# Designing a minibinder for a Thermoprotei ArsR regulator

The target is an ArsR family transcriptional regulator from Thermoprotei.

Target sequence: MSVLLTSRGRYKILKVIYDYGEVNISRIARETGLNYSYVRKYLNELKSAGIVNERIFGRAKMYSINYTSSKALLVRDLLKVLDEVES

Starting minibinder, 78 residues: MSRRARELLAEIARIHADNKADLARLGRERKRELQAARDAGDEEAEERVRLKYFARGMRIVEFHRRKLERVMRLLAAE

Here is the predicted structure of the unmutated complex.
Amino acid sequence: MSVLLTSRGRYKILKVIYDYGEVNISRIARETGLNYSYVRKYLNELKSAGIVNERIFGRAKMYSINYTSSKALLVRDLLKVLDEVES
Amino acid sequence: MSRRARELLAEIARIHADNKADLARLGRERKRELQAARDAGDEEAEERVRLKYFARGMRIVEFHRRKLERVMRLLAAE
Repeated sequence: MSVLLTSRGRYKILKVIYDYGEVNISRIARETGLNYSYVRKYLNELKSAGIVNERIFGRAKMYSINYTSSKALLVRDLLKVLDEVES
Repeated sequence: MSRRARELLAEIARIHADNKADLARLGRERKRELQAARDAGDEEAEERVRLKYFARGMRIVEFHRRKLERVMRLLAAE
């Protein structure tokens, strides 16, 4: 799973989710400036890996870090460390 | 609870603690490099530092994730 290792885009997507707490794909795309299809592909990968949760409100899909997963908590701890200098 | 299960739970706790410690060291290194780039007024260097430390951080996370996955499978077998 190389999706989590290299990409500026992937870092930006994860950071937006972390910063907002819960956020829809349109907001993620707007905040990151990334192509909608790319954002959707990466969100599906993160969901499949158990890193994010998807919640459905009517037609809207909301994404958040999966705090009930021990694996996702390891990622959350990284995102927290990467945020400390910029706050 | 069996002795083996207690040992596996202790190992899970150690994995999380080690991950936090590794990431704390990473964060301190990142902070120094970001400050140096900012002091130089080099926005491209700042971006390079952010990406470098994200990549290094994800490698640390992946290392601990693999250990955690194995221990959790062993615990489930108890």

All structures and binding effects described here are computed, and none has been measured.

## Round 1

What happens when Ala55, in the binder's second helix, is mutated to Leu?

Result: The mutation is predicted to weaken binding. Ala55 has no lasting contact with the target, whereas Leu reaches the target's Ser7. Elsewhere, binder His16 picks up target Leu73, but binder Phe54 loses target Leu14. A branched, greasy side chain may be a poor partner for a small polar serine. The starting design remains the parent, the best design so far, on which each new mutation is made.

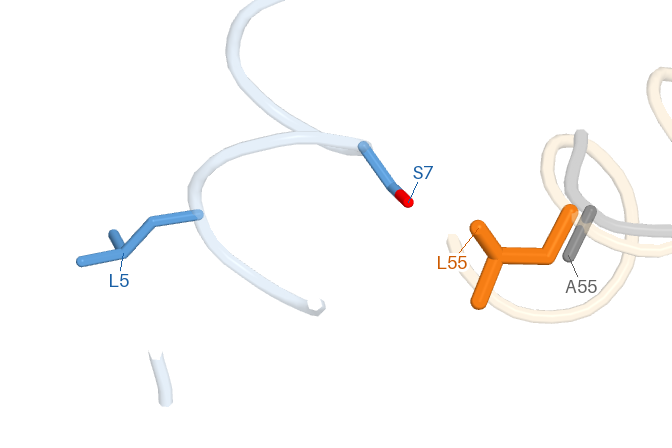
Ala55 to Leu near target Leu5 and Ser7, with the old side chain gray, the new one orange and target residues blue. Throughout, dashed lines are the polar contacts of just the one model drawn; the text counts only contacts that most of the models share.

## Round 2

In the binder's first helix, Arg30 touches target Leu82, hydrogen-bonds to its backbone and forms a salt bridge with Glu86. What does Arg30 to Leu do?

Result: It comes out far ahead in the prediction. All of those interactions disappear, and Leu30 rests against target Val85 instead, while binder Leu51 gains target Tyr11. The likely lesson is that this nonpolar stretch suits a hydrocarbon better than a charge, which is costly to strip of water even when it finds a partner. This design becomes the parent.

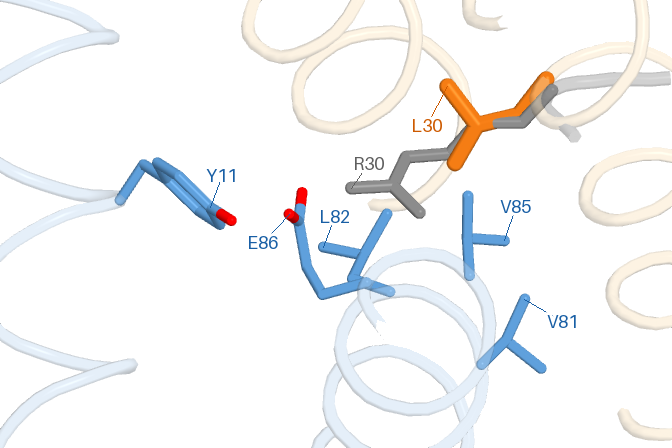
Arg30 to Leu, with target Tyr11, Val81, Leu82, Val85 and Glu86.

## Round 3

How does the second helix respond to Leu51 to Glu together with Met58 to Leu?

Result: The pair is expected to hurt badly. Leu51 lies against target Arg8 and Tyr11, and Glu trades that packing for a salt bridge to Arg8. Met58 sits on target Leu78, but the shorter Leu only grazes Leu78 and Ser7. Binder Phe54 also loses target Leu14. Thinner nonpolar packing is a plausible cause, though this round cannot divide the blame. The parent is kept.

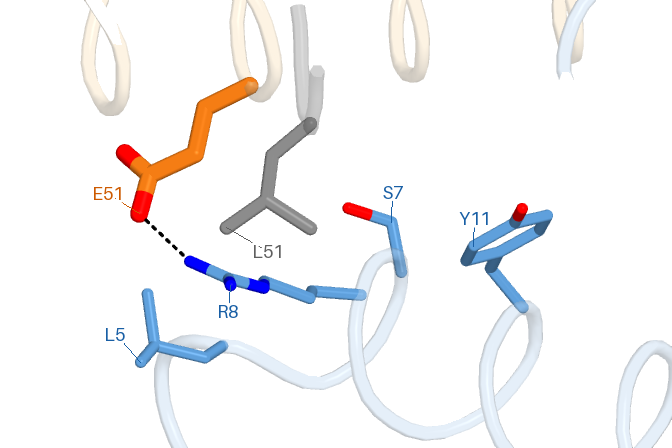
Leu51 to Glu, with target Leu5, Ser7, Arg8 and Tyr11.

## Round 4

What about an uncharged polar residue, Leu51 to Gln, combined with Leu34 to Met in the first helix?

Result: Predicted binding weakens sharply. Gln51 leaves target Arg8 and Tyr11 for Ser7, and Met34 loses the faint contact Leu had with Val85 and Glu86. Binder Phe54 again comes off Leu14. Binder Lys31 gains a salt bridge to target Glu84, and binder Arg38 a hydrogen bond to the Val85 backbone, but these apparently cannot replace the lost packing. Neither mutation is kept.

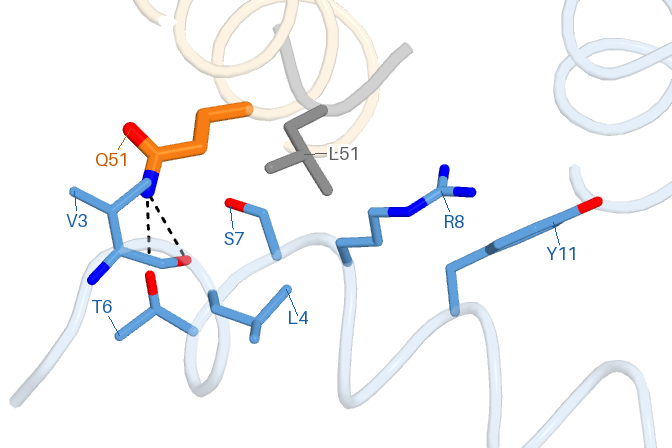
Leu51 to Gln, with target Val3, Leu4, Thr6, Ser7, Arg8 and Tyr11.

## Round 5

His16, in the binder's first helix, leans on target Ser70 and Leu74. What follows from His16 to Ile?

Result: This design falls far behind in the prediction. Ile16 makes no stable contact, and the nearby salt bridge from binder Lys20 to target Asp77 is lost. Shape seems to matter more than greasiness here: Ile branches close to the backbone and lacks the reach and flat face of a ring. His16 stays.

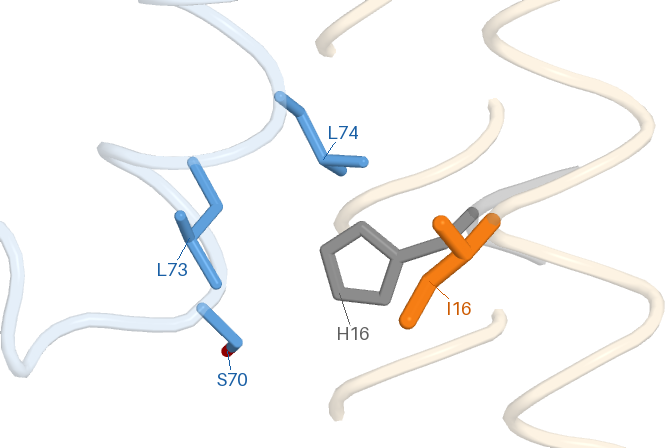
His16 to Ile, with target Ser70, Leu73 and Leu74.

## Round 6

Suppose two small residues grow, Gly27 to Tyr in the first helix and Ala55 to Met in the second. How does the design fare?

Result: Predicted binding is essentially unchanged. Gly27 only brushes target Val81 and Val85, while Tyr covers both and Glu84. Met55, like Ala, finds no steady partner. Binder Leu34 gains Val85, and Glu69 pairs with target Lys71 as Arg65's charge moves away from it. However, binder Leu51 loses Tyr11 and Phe54 loses Leu78. Gains and losses may cancel, and the parent stands.

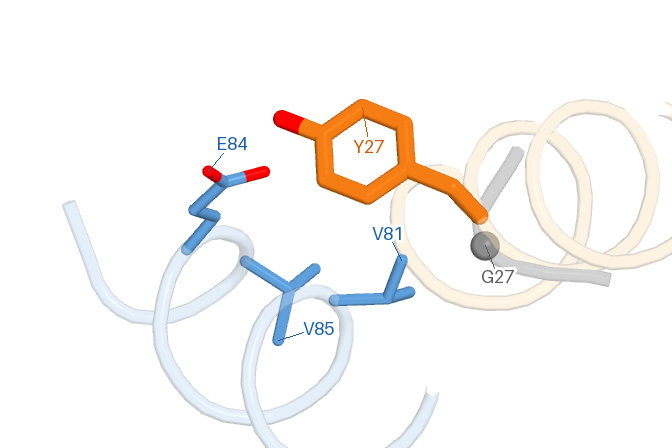
Gly27 to Tyr, with target Val81, Glu84 and Val85.

## Round 7

What does Met58 to Phe do where the binder's second helix meets target Leu78?

Result: The ring is expected to hurt. Phe58 keeps Leu78 and adds target Arg10, and binder Glu69 again pairs with Lys71. But binder Leu51 loses Tyr11, and Phe54 loses Leu14. A rigid ring may displace its neighbors where flexible Met fits among them. Met58 is retained.

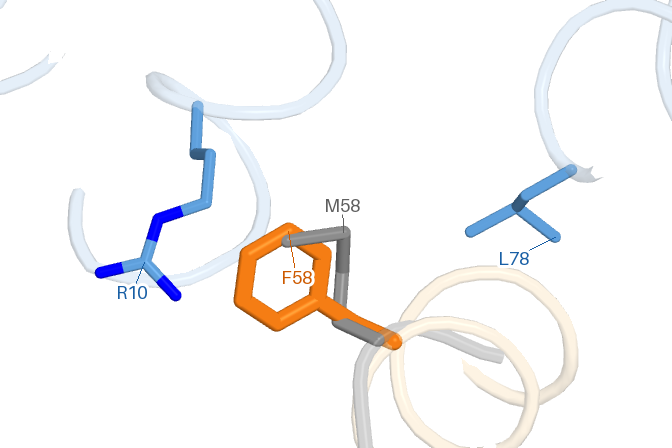
Met58 to Phe, with target Arg10 and Leu78.

## Round 8

What does Leu51 to Glu do on its own?

Result: It is predicted to weaken binding, though less than the pair in round 3. Glu51 stays against target Arg8 and forms a salt bridge with it, but gives up Tyr11. An exposed ion pair is probably worth less than leucine's nonpolar surface. The comparison also suggests that Met58 to Leu added to the earlier loss. The parent is unchanged.

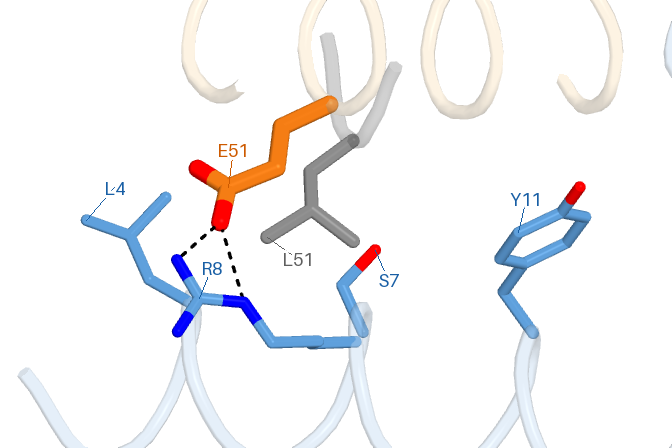
Leu51 to Glu, with target Leu4, Ser7, Arg8 and Tyr11.

## Round 9

How does the shorter acid, Leu51 to Asp, fare alongside Met72 to Leu, farther along the second helix?

Result: The combination comes out behind in the prediction. Like Glu, Asp51 touches and pairs with target Arg8 while losing Tyr11, and binder Phe54 slips off Leu14. Met72 only skims target Ser70, and Leu72 has no steady contact. The pattern fits a preference for Leu at position 51, although the two mutations are not separated. Both are dropped.

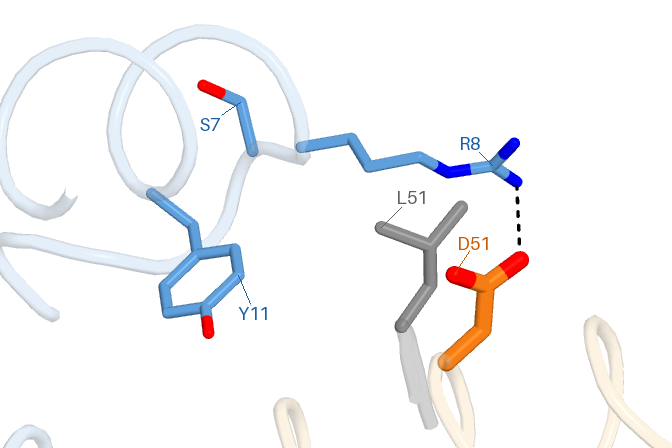
Leu51 to Asp, with target Ser7, Arg8 and Tyr11.

## Round 10

Binder His16 and Val61 meet target Leu74 from different helices. What happens with His16 to Ser and Val61 to Met?

Result: The pair is predicted to weaken binding greatly. In the parent, His16 also touches Ser70, and Val61 touches Val75 and Leu78. The mutant cannot be placed on the target with confidence, so its contacts offer no explanation. Losing the ring or crowding the valine's site could each contribute. The parent stays.

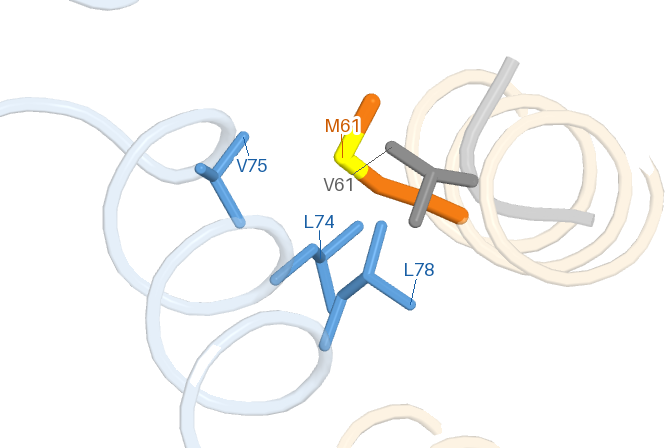
Val61 to Met, with target Leu74, Val75 and Leu78.

## Round 11

What is the effect of His16 to Phe together with Leu30 to Ala, both in the first helix?

Result: Together they are predicted to strengthen binding. Phe16 keeps target Ser70 and Leu74 and adds Leu73, while Ala30 still touches Val85. Binder Leu34 settles against Val85 and Glu86, and Lys31 hydrogen-bonds to the backbone of target Ser87. A nonpolar ring may suit the leucines, and a smaller residue 30 may let the helix sit closer, but neither mutation can claim the credit alone. Both enter the new parent.

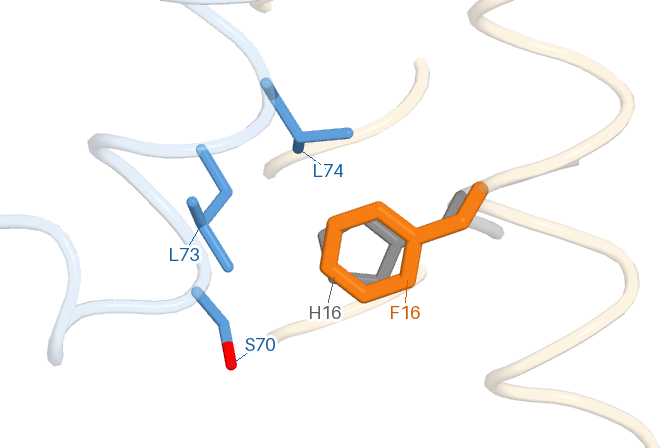
His16 to Phe, with target Ser70, Leu73 and Leu74.

## Round 12

Binder Ala55 now lightly brushes target Ser7. What does Ala55 to Asn do?

Result: The mutation is expected to help. Asn55 forms a hydrogen bond to Ser7, and the design gains even though binder Phe16 loses Leu73 and Val61 loses Leu78. A short amide can match the serine's polarity, as the Leu and Met tried earlier cannot, which probably explains the difference. Asn55 is carried forward.

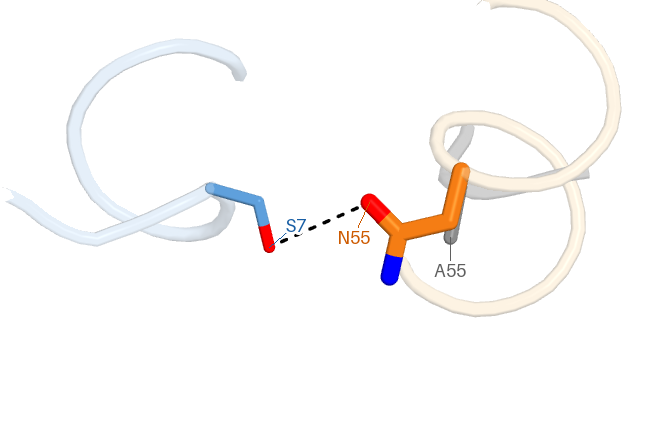
Ala55 to Asn, with target Ser7.

## Round 13

In this new parent, what comes of Phe16 to Ile?

Result: A large loss of binding is predicted. Phe16 contacts target Ser70 and Leu74, while Ile holds neither. Binder Val61 regains Leu78, but Lys31 loses its hydrogen bond to Ser87. Ile has now lost to both His and Phe, supporting the inference that this site needs a ring. Phe16 stays.

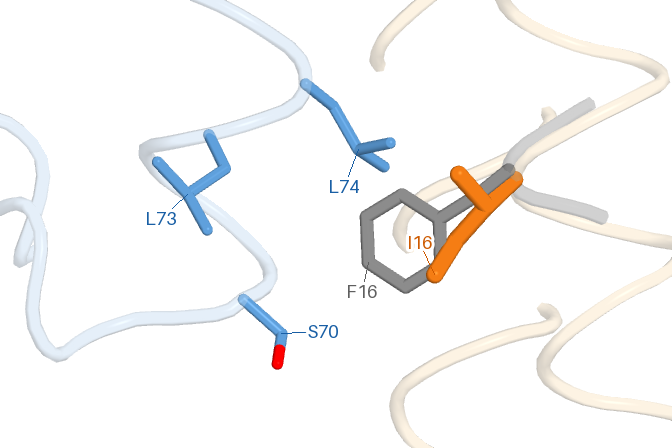
Phe16 to Ile, with target Ser70, Leu73 and Leu74.

## Round 14

Binder Leu34 lies against target Val85 and Glu86. How much does Leu34 to Asn matter?

Result: The prediction is about level. Asn34 keeps Val85 and lets go of Glu86, with no other contact changing. This position faces the very end of the target's last helix, where a partly exposed side chain can plausibly be either polar or nonpolar. The parent keeps Leu34.

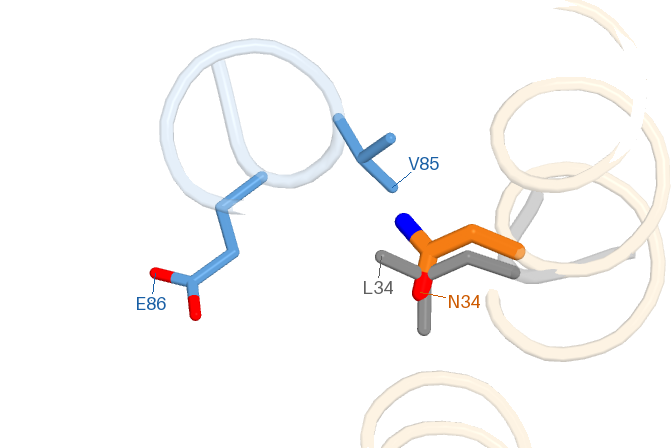
Leu34 to Asn, with target Val85 and Glu86.

## Round 15

What happens with a larger ring, Phe16 to Trp?

Result: It is expected neither to help nor to hurt. Trp16 keeps target Leu74 and exchanges Ser70 for Leu73. Binder Val61 gains Leu78 and Arg65 gains Leu74, while Lys20 no longer rests on Asp77. The site appears to accept different rings without rewarding extra size, so Phe16 remains.

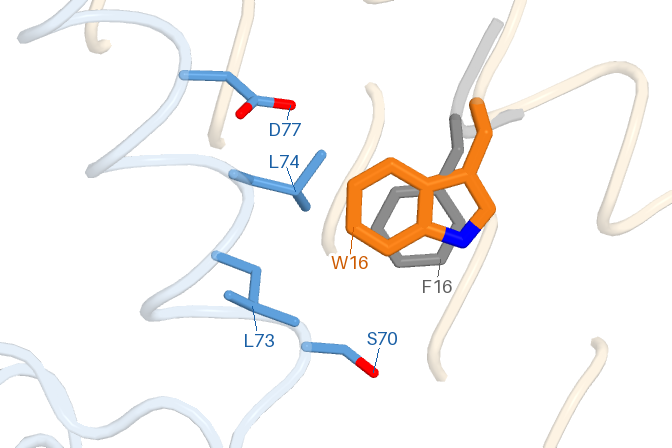
Phe16 to Trp, with target Ser70, Leu73, Leu74 and Asp77.

## Round 16

What does removing a charge from the second helix, Glu69 to Gln, do?

Result: Predicted binding hardly moves. Neither side chain holds a steady contact with the target, and the only difference is that binder Val61 regains Leu78. The Glu69 salt bridge to target Lys71 seen in rounds 6 and 7 is absent from this parent, so there is probably little to lose. Glu69 stays.

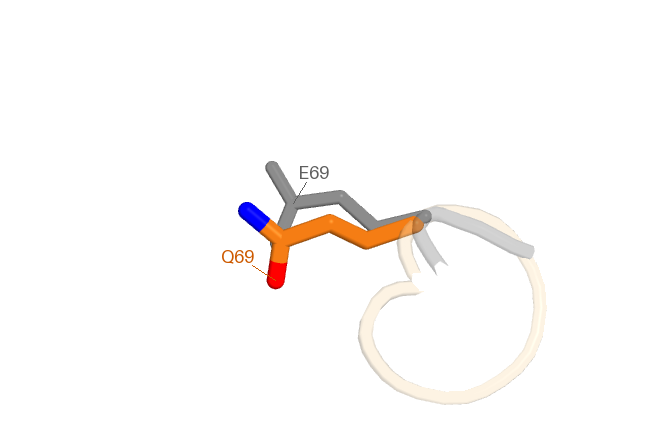
Glu69 to Gln, with no target residue close enough to be drawn.

## Round 17

In the second helix, Arg65 touches target Lys71, bringing two positive charges together. What follows from Arg65 to Phe?

Result: The two designs come out about even in the prediction. Phe65 removes the like-charge pairing, keeps Lys71 and adds Leu74. The contacts do not explain why this brings no gain, though water may already screen the repulsion. The parent is retained.

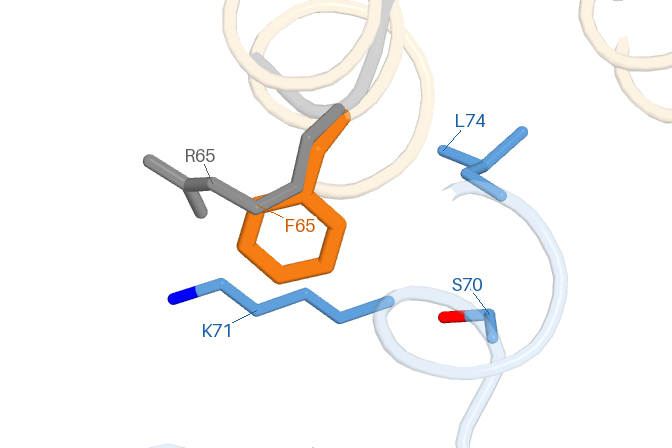
Arg65 to Phe, with target Ser70, Lys71 and Leu74.

## Round 18

What happens when Arg50 to Trp and Phe54 to Met are made together, a turn apart in the second helix?

Result: The pair is expected to hurt severely. Arg50 touches target Tyr11 and forms a salt bridge with Glu86. Trp loses that bridge but spreads across Arg8, Tyr11, Leu82, Val85 and Glu86. Phe54 nestles among Ser7, Tyr11, Leu14, Leu78 and Leu82, whereas Met turns toward Leu5, Thr6 and Ser7.

The first helix changes too, gaining contacts with target Leu73 and Leu74 while loosening at Asp77, Glu86 and Ser87. Emptying the nonpolar pocket around Phe54 is a likely cause, but the lost salt bridge may share the blame. Neither mutation is kept.

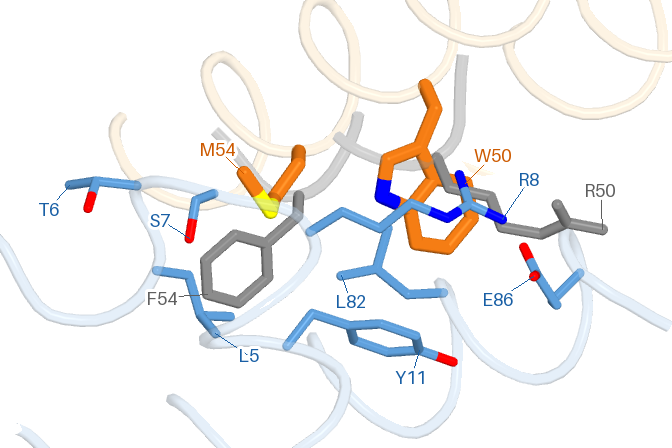
Arg50 to Trp and Phe54 to Met, with target Leu5, Thr6, Ser7, Arg8, Tyr11, Leu82 and Glu86.

## The final design

The best design is the parent from round 12. It differs from the start by His16 to Phe, Arg30 to Ala (by way of Leu) and Ala55 to Asn. It comes out far ahead of the start in the prediction, and its interface is modelled with confidence.

Final sequence: MSRRARELLAEIARIFADNKADLARLGREAKRELQAARDAGDEEAEERVRLKYFNRGMRIVEFHRRKLERVMRLLAAE

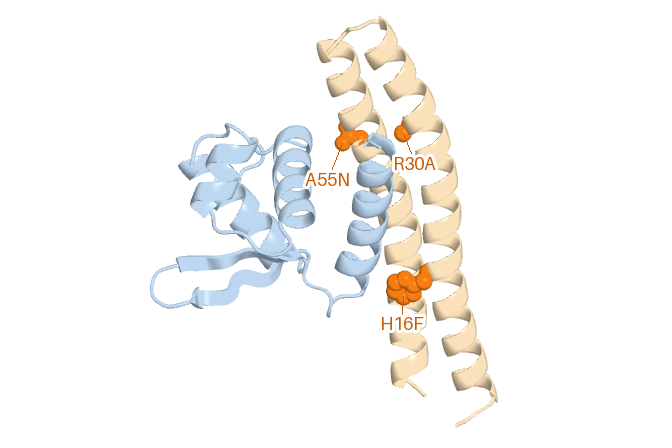
The final complex, with the target pale blue, the binder pale orange and side chains that differ from the start as orange spheres.

## What this target wants from a binder

The predictions favor nonpolar packing along the target's last helix, from Ser70 to Glu86. They prefer an aromatic ring at binder position 16, against target Leu74, and Leu or Ala over Arg at position 30, against Val85. Binder Phe54 occupies the pocket formed by target Tyr11, Leu14, Leu78 and Leu82, while Met58 and Val61 cover Leu74, Val75 and Leu78 between them. These look worth preserving, although Phe54 and Val61 were changed only alongside other mutations.

Near the target's N-terminus, the predictions favor Leu at binder position 51 beside Arg8, and Asn at 55 to hydrogen-bond with Ser7. Salt bridges from binder Glu47 to target Arg8, and from binder Arg38 and Arg50 to target Glu86, complete the modelled interface, but their individual worth is untested. Positions 34, 65 and 69 tolerate the single mutations tried.

The predictions argue against Ile at 16, acidic or polar residues at 51, Leu at 55, and Phe or probably Leu at 58. They also warn against trading good nonpolar packing for a salt bridge, or assuming that a larger side chain will help simply because it touches more of the target.